# Substitutions in a helical minibinder against a Flavobacterium DUF3244 protein

A tyrosine on a target loop, with an aspartate beside it, marked one end of the binding site on this DUF3244 domain-containing protein from Flavobacterium. From there the site ran across a sheet, which a 74-residue minibinder met mainly through its second helix.

Target sequence: MNKKSLSLLLIIFCFITGFTHAQQLEERRVKIEITLIEGNKSITAVARTVAFSFTRPTAIADGPQKNYYLSIDFEKLDVNLLRAFARNKNGIDGQLTMVDLNGKTPSRKYEFKAATLDALSDQLNGDYSSTYFSLNCASLIIDGVTIE

Starting binder: SLKEARLRRADEVEEFLEEIEREFEEFVRQAKAIIAELGSEEAEEALKEIMRDFQSAMWFAKDALRHYRREINQ

Predicted complex (target, then binder):
């Protein structure tokens, strides 16, 4: 594989992805909301995208070593959300919901406990603004199913 | 060892991601020049969305790689 062939493939993929994405922008299909629960208060923010992942640790005894990661992309930094994580360094409970506004795919609900802000990236430039959170959760329930 | 092999693989993946990033930056420069000649506001907004989506995917991939390395080193 040479660099010119790889570059051409990347350009073709980006045009295809961008053209398809541009057509779908006129009809946003999915609403993603995260809600943090702090005592009797709640803090809600709208997210742009989310990815969930975990890998079970090898042969680890019971304990706080279970790591469930939610990676979240926001269009801009929500100061109230950031403040809540700053006040709750040991973790905060909450949920993330994803709803297909057209009703074509099932909704998804993630309920998490003791989530900490594992990574933060805030990107501001002349072309776009994005804020990325990586949450490390002690436990996770997906659509009513406890993940253990 | 298996641990060293997995860490080397993770380094190879990260190097590949960085190469893709560099090529995408070149694509953006070329696309901006074409869009400027066309004067299309719709194409300009589409490019900004492509840039945001690419950066998001790149960040998610690097974040997953960071978690993978952490688990190897435990």
């Amino acid at each position: 594989m040479n660099k010119k062939s790889l570059s051409l493939l990347l350009i073709i993929f980006c045009f295809i992805t961008g053209f398809t994405h541009a057509q779908q922008l006129e009809e946003r299909r999915v609403k993603i909301e995260i809600t943090l629960i702090e005592g009797n208060k709640s803090i809600t923010a709208v997210a742009r995208t989310v990815a969930f992942s975990f890998t079970r640790p090898t042969a680890i005894a019971d304990g706080p070593q279970k790591n469930y990661y939610l990676s979240i992309d926001f269009e801009k930094l929500d100061v109230n959300l950031l403040r809540a994580f700053a006040r709750n360094k040991n973790g905060i409970d909450g949920q993330l919901t994803m709803v297909d506004l057209n009703g074509k795919t099932p909704s998804r609900k993630y309920e998490f406990k003791a989530a900490t802000l594992d990574a933060l990236s805030d990107q501001l430039n002349g072309d776009y603004s994005s804020t990325y959170f990586s949450l490390n959760c002690a436990s996770l329930i997906i659509d009513g199913v406890t993940i253990e | 060892s298996l641990k060293e092999a997995r860490l080397r693989r993770a380094d190879e993946v990260e190097e590949f991601l960085e190469e893709i990033e560099r090529e995408f930056e070149e694509f953006v420069r070329q696309a901006k020049a074409i869009i400027a000649e066309l004067g299309s506001e719709e194409a300009e907004e589409a490019l900004k969305e492509i840039m945001r989506d690419f950066q998001s995917a790149m960040w998610f991939a690097k974040d997953a790689l960071r978690h993978y390395r952490r688990e190897i080193n435990q």

All structures and binding effects here were computed, so they are informed guesses rather than measurements. Each step altered the current lead, initially the starting binder, and was compared with it.

## Step 1: F27M and R70L

The predicted outcome of F27M with R70L was no real change in binding. The pose shifted, and the methionine reached target L6, whereas the phenylalanine had lacked a steady partner. The leucine gave up a salt bridge to target D118, and binder D53 lost its bridge to target R48. Neither substitution was kept.

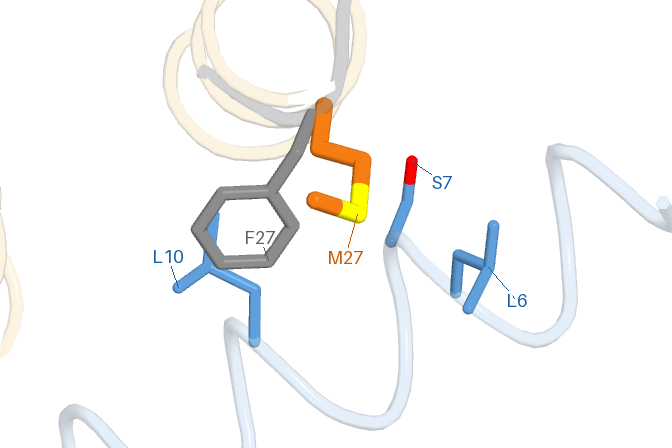
F27M near target L6, S7 and L10, with the old binder overlaid on the new pose (old side chain gray, new orange, target blue). Throughout, dashed lines are the polar contacts of just the one model drawn; a bond that most other predictions lack is treated as absent in the text.

## Step 2: R52Y

R52Y hurt predicted binding and was dropped. The arginine had rested against target R48 and Y128, despite sharing R48's positive charge. Tyrosine removed that repulsion, yet no reliable pose emerged. A long, flexible side chain may have fitted better than a rigid ring.

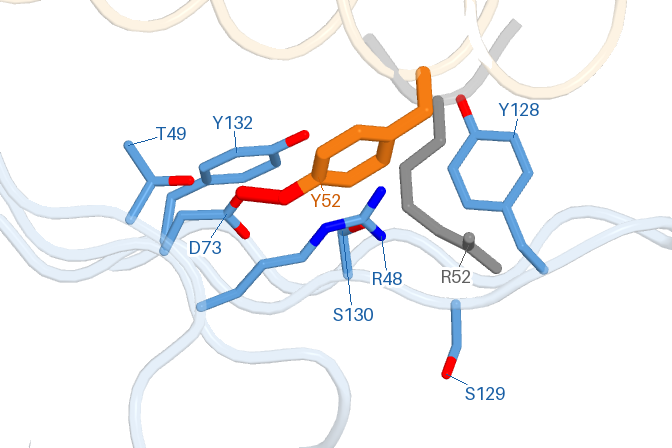
R52Y with target R48, D73, Y128 and Y132.

## Step 3: S56V

The S56V variant's modelled interaction lost strength against the current lead, and its placement became uncertain. The serine had hydrogen-bonded to target D73. Valine has no hydroxyl and probably crowded the carboxylate with a nonpolar group, so serine stayed.

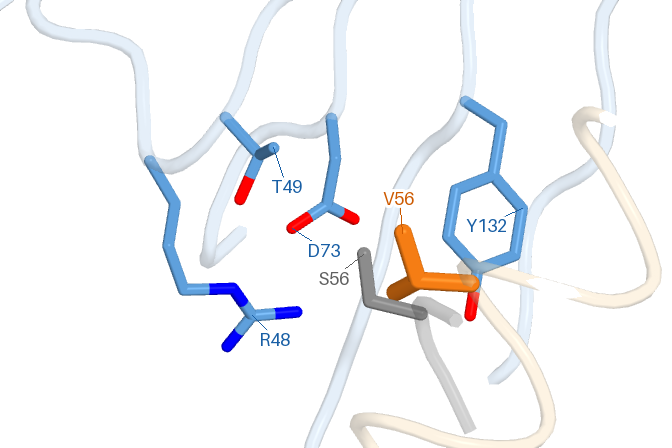
S56V beside target R48, T49, D73 and Y132.

## Step 4: E23Y and D53S

According to the model, E23Y with D53S likely diminished binding. Binder E23 had no regular target contact, while D53 had paired with target R48. The variant gave no dependable pose and was discarded. The D53 bridge had vanished without net cost in step 1, so its removal was a doubtful explanation.

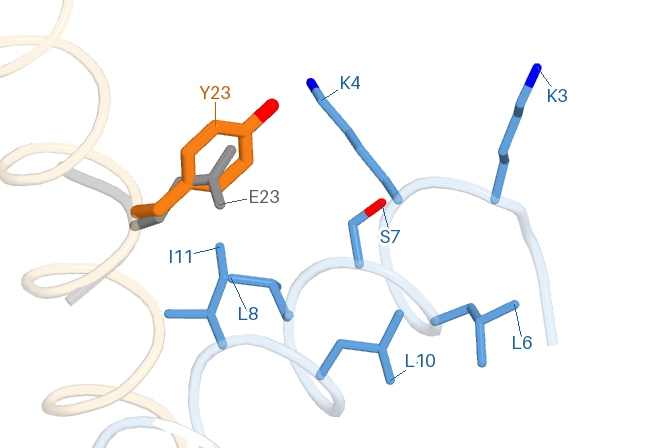
E23Y near target K3, L6, S7 and L10.

## Step 5: E71Q

The computed result of E71Q was essentially unchanged binding. The glutamate had only grazed target T55 and Y69, whereas glutamine lay against T55 and hydrogen-bonded to its backbone. Binder K48 lost touch with target D127 and the D53 bridge disappeared, perhaps offsetting this. The current lead stood.

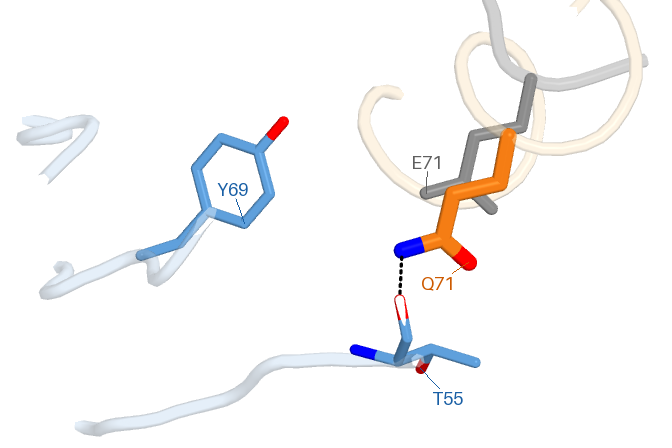
E71Q with target T55 and Y69.

## Step 6: E71G and Q74W

E71G with Q74W made little difference to predicted binding. The old residues had skimmed the target, and the new ones did likewise, glycine near target T58 and tryptophan near T58 and I60. The large ring evidently found no pocket. Binder M51 also left target D127, the D53 bridge went again, and the pair was set aside.

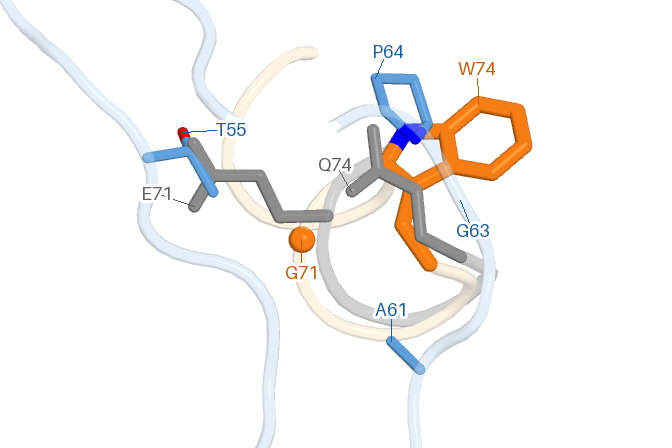
Q74W and E71G near target T55, A61, G63 and P64, with the old binder overlaid on the new pose.

## Step 7: E23R

The E23R variant held about the same modelled strength as the current lead. Neither side chain engaged the target consistently, which probably explained the indifference to a charge reversal. It was not adopted.

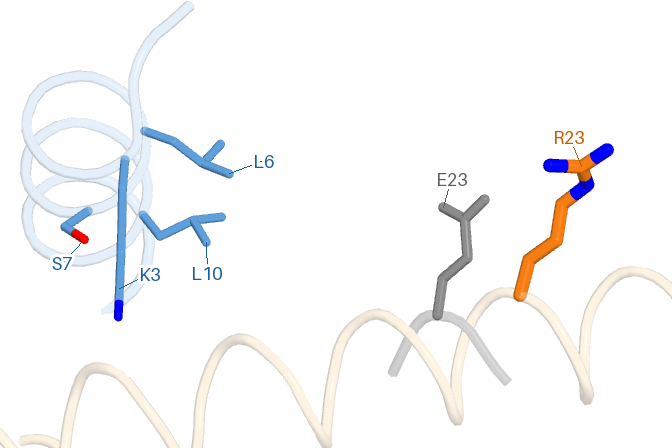
E23R near target K3, L6, S7 and L10.

## Step 8: M51R

By the model's account, M51R likely enhanced binding by a large margin. The methionine had leaned on target D127 and Y128. Arginine kept the tyrosine contact and formed a salt bridge with the aspartate, apparently suiting both neighbours with its long stem and charged tip. The pose shifted, bringing binder S56 against target Y132 and separating binder D53 from target R48. This variant became the current lead.

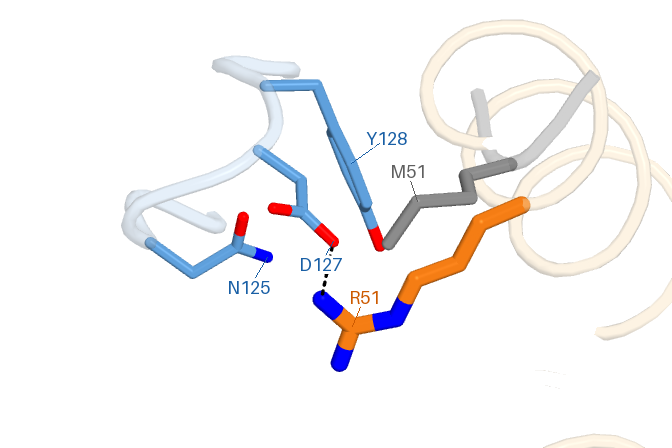
M51R with target N125, D127 and Y128.

## Step 9: D53N and F60A

The predicted outcome of D53N with F60A was a large loss of binding, with no trustworthy pose. Binder D53 had by then merely brushed target F19 and Q23, while F60 had covered target A51, S71, I72 and D73. Removing that ring from the sheet was the likelier cause, though it was not tested alone. Both were rejected.

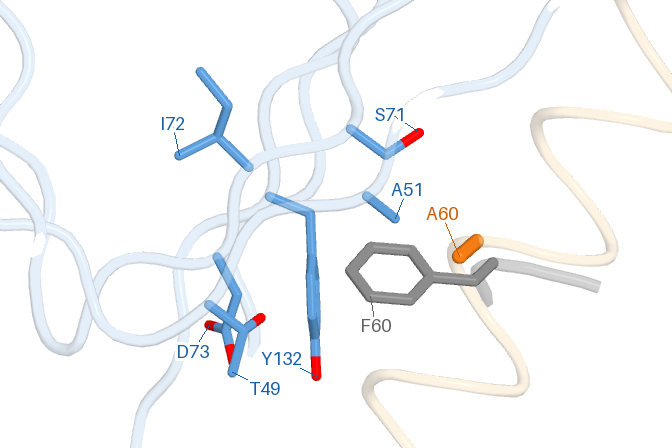
F60A over target A51, S71, I72 and D73.

## Step 10: D53T and H67I

D53T with H67I helped predicted binding, and both were carried forward. The threonine made no steady contact where the aspartate had made faint ones. Isoleucine kept the histidine's packing against target Y69, a natural partner for a nonpolar side chain, but gave up its hydrogen bond to target S134.

Elsewhere, binder R52 gained a salt bridge to target D73 and binder W59 reached target S71, while binder F60 left target I72 and binder E71 left target T55. The gain may have come from this resettling, and neither substitution could be credited alone.

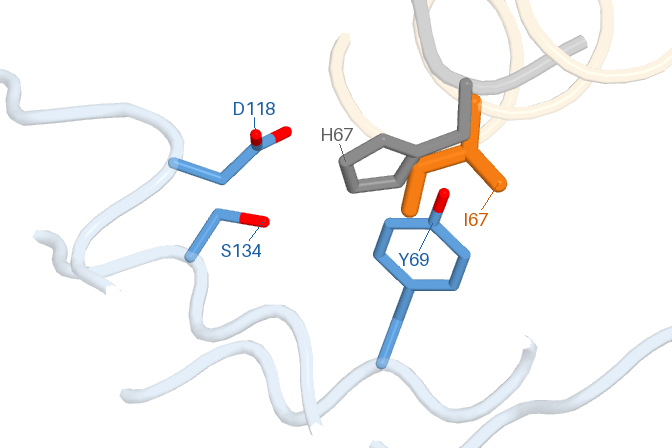
H67I with target Y69, D118 and S134.

## Step 11: K48Y

The K48Y variant's computed interaction was far weaker than the current lead's. The lysine had lain against target D127, whereas tyrosine settled on target Y128. The pose moved and binder W59 lost target S71. A positive side chain seemed to suit this acidic loop better than a ring, and lysine was retained.

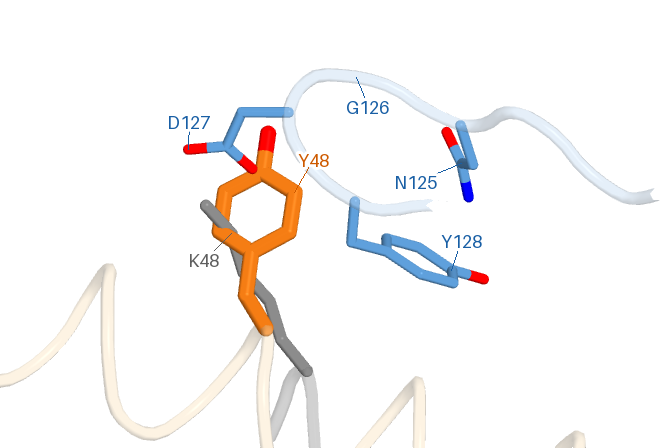
K48Y beside target N125, G126, D127 and Y128.

## Step 12: E71Q

Tried on the updated lead, E71Q likely had no effect on binding, according to the model. Glutamine replaced glancing contacts with packing against target T55 and hydrogen bonds to T55 and the backbone of target R56. Such bonds at an exposed edge may only have replaced bonds to water. It was again left out.

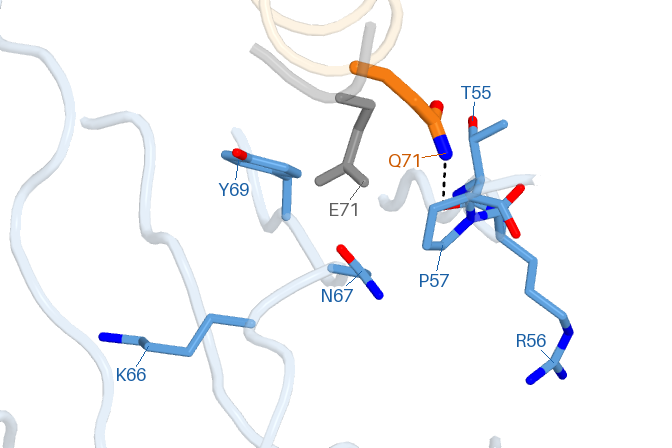
E71Q with target T55, R56, N67 and Y69.

## Step 13: R6K, L7R, Q30E and I67H

The modelled result of R6K, L7R, Q30E and I67H was a steep drop in binding, and none was kept. The first three made no steady target contact, and of their predecessors only R6 had grazed target T58. Histidine stayed against target Y69 and restored the bond to target S134, while binder I50 lost target I16. These contacts did not readily explain so large a drop.

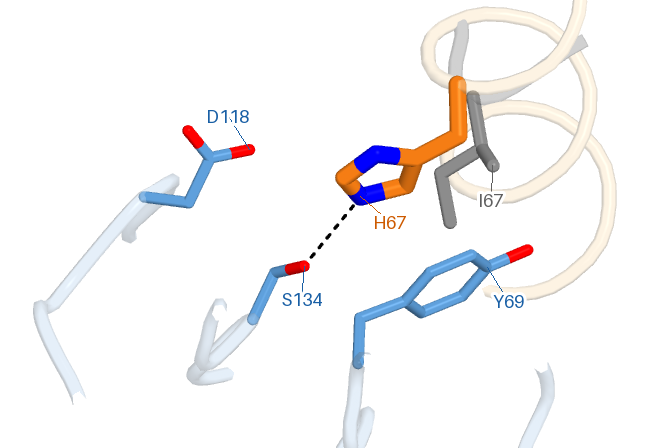
I67H with target Y69, D118 and S134.

## Step 14: I50L

I50L left predicted binding much as it was. Isoleucine had touched F13 and I16 on a target helix, and leucine retained only I16, while binder E71 gained a hydrogen bond to target T55. This greasy patch appeared to accept either isomer, and isoleucine stayed.

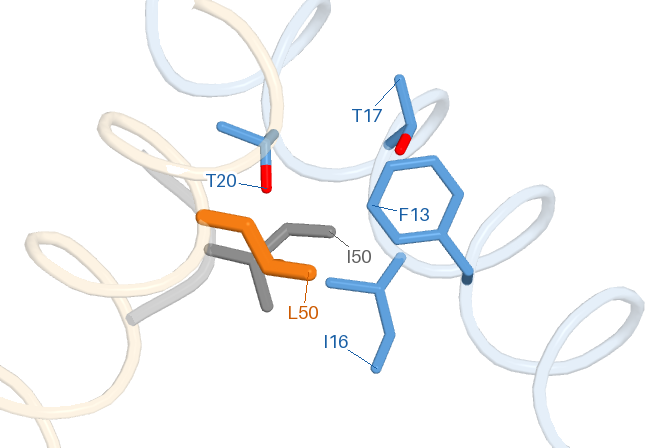
I50L against target F13, I16, T17 and T20.

## Step 15: Q30E, I34W, R70S and E71Q

The variant carrying Q30E, I34W, R70S and E71Q gained modelled strength over the current lead and replaced it. Binder position 30 remained out of contact, but the tryptophan reached target L6, which isoleucine had not. Serine surrendered the salt bridge to target D118 and only brushed target Y69. Glutamine settled against target T55, and binder R66 picked up target A119.

The new nonpolar contact from W34 was a plausible contributor, especially as E71Q alone had twice been neutral, but no variant isolated it.

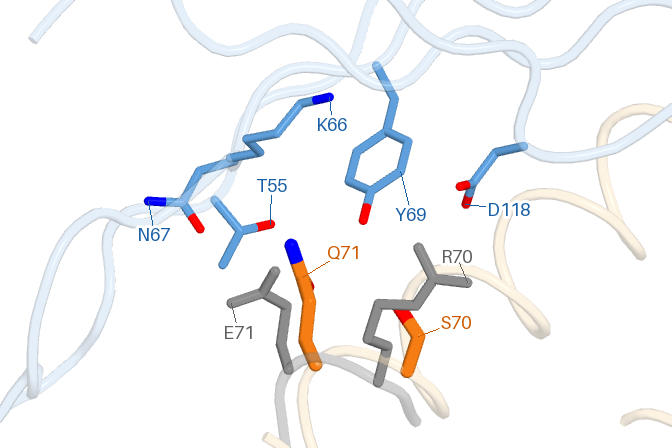
E71Q and R70S with target T55, N67, Y69 and D118.

## Step 16: F60H and D63S

The model indicated that F60H with D63S likely diminished binding severely, leaving no credible pose. Binder F60 had covered target A51, S71 and D73, and binder D63 had hydrogen-bonded to target S71 and S134. Histidine is more polar than phenylalanine and serine shorter than aspartate, so either could have loosened the hold on the sheet. Both were discarded.

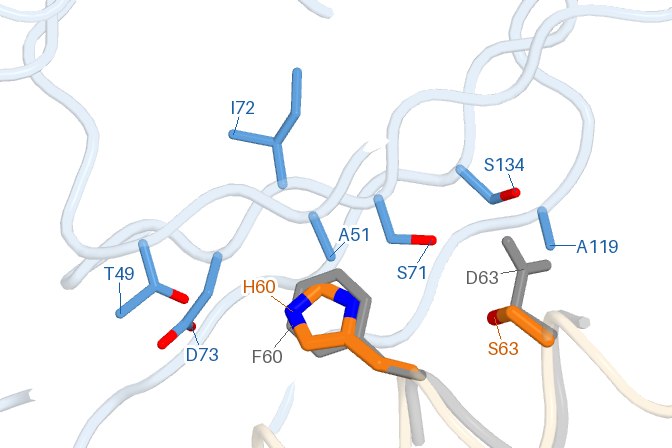
F60H and D63S over target A51, S71, D73 and S134.

## Step 17: T53P

The predicted outcome of T53P was a large loss of binding. In the current lead, the threonine had come to rest against target F19, T20 and Q23, whereas proline scarcely reached T20. The pose shifted, and binder R51, S56 and R66 lost target Y128, Y132 and A119, respectively. Proline lacks a backbone amide hydrogen and probably distorted the main binding helix, so threonine stayed.

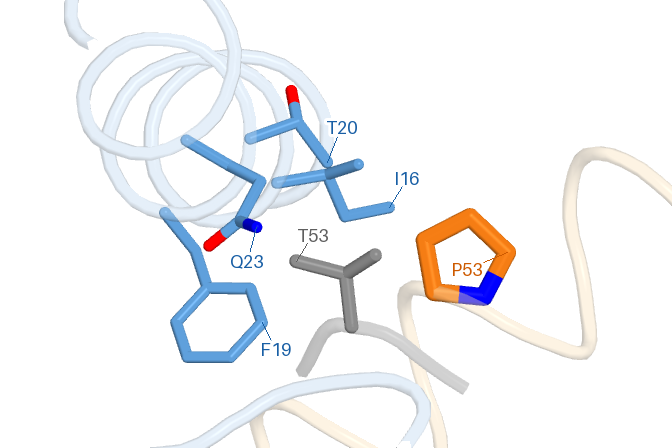
T53P with target I16, F19, T20 and Q23.

## The final design and what the target wanted

The best design came from step 15 and carried Q30E, I34W, M51R, D53T, H67I, R70S and E71Q. It was predicted to bind far better than the starting binder, with a confidently modelled interface.

Final binder: SLKEARLRRADEVEEFLEEIEREFEEFVREAKAWIAELGSEEAEEALKEIRRTFQSAMWFAKDALRIYRSQINQ

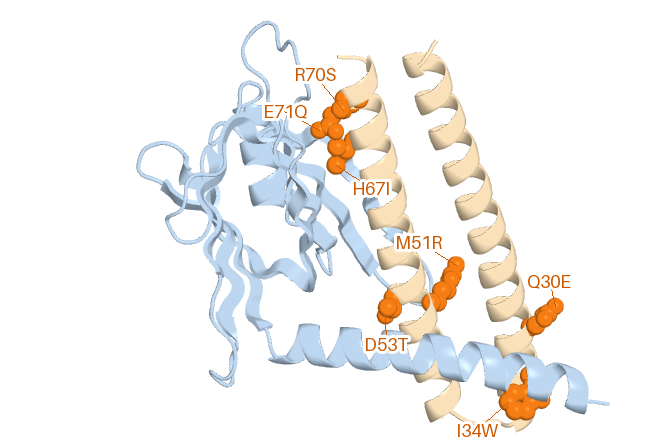
The final complex, with the target pale blue, the binder pale orange and side chains changed from the start as orange spheres.

The predictions favored positive side chains around target D127: binder K32, K48 and above all R51, which also lay against target Y128 and gave the only gain traced to a single substitution. Near target D73, they favored binder R52 and the small hydroxyl of S56.

Across the sheet, the modelled interface rested on the rings of binder W59 and F60, the hydrogen bonds of D63 and the salt bridge from R66 to target D118. W59 and R66 were never varied, and F60 and D63 only alongside other changes. Binder I67 supplied nonpolar packing against target Y69, while binder F27, W34, I50 and T53 met the target's helical stretch from L6 to Q23.

The predictions argued against tyrosine at binder position 48 or 52, valine at 56, proline at 53 and, less directly, a smaller or more polar residue at 60. The salt bridges of binder D53 and R70 appeared dispensable, and extra hydrogen bonds from position 71 brought no predicted gain on their own.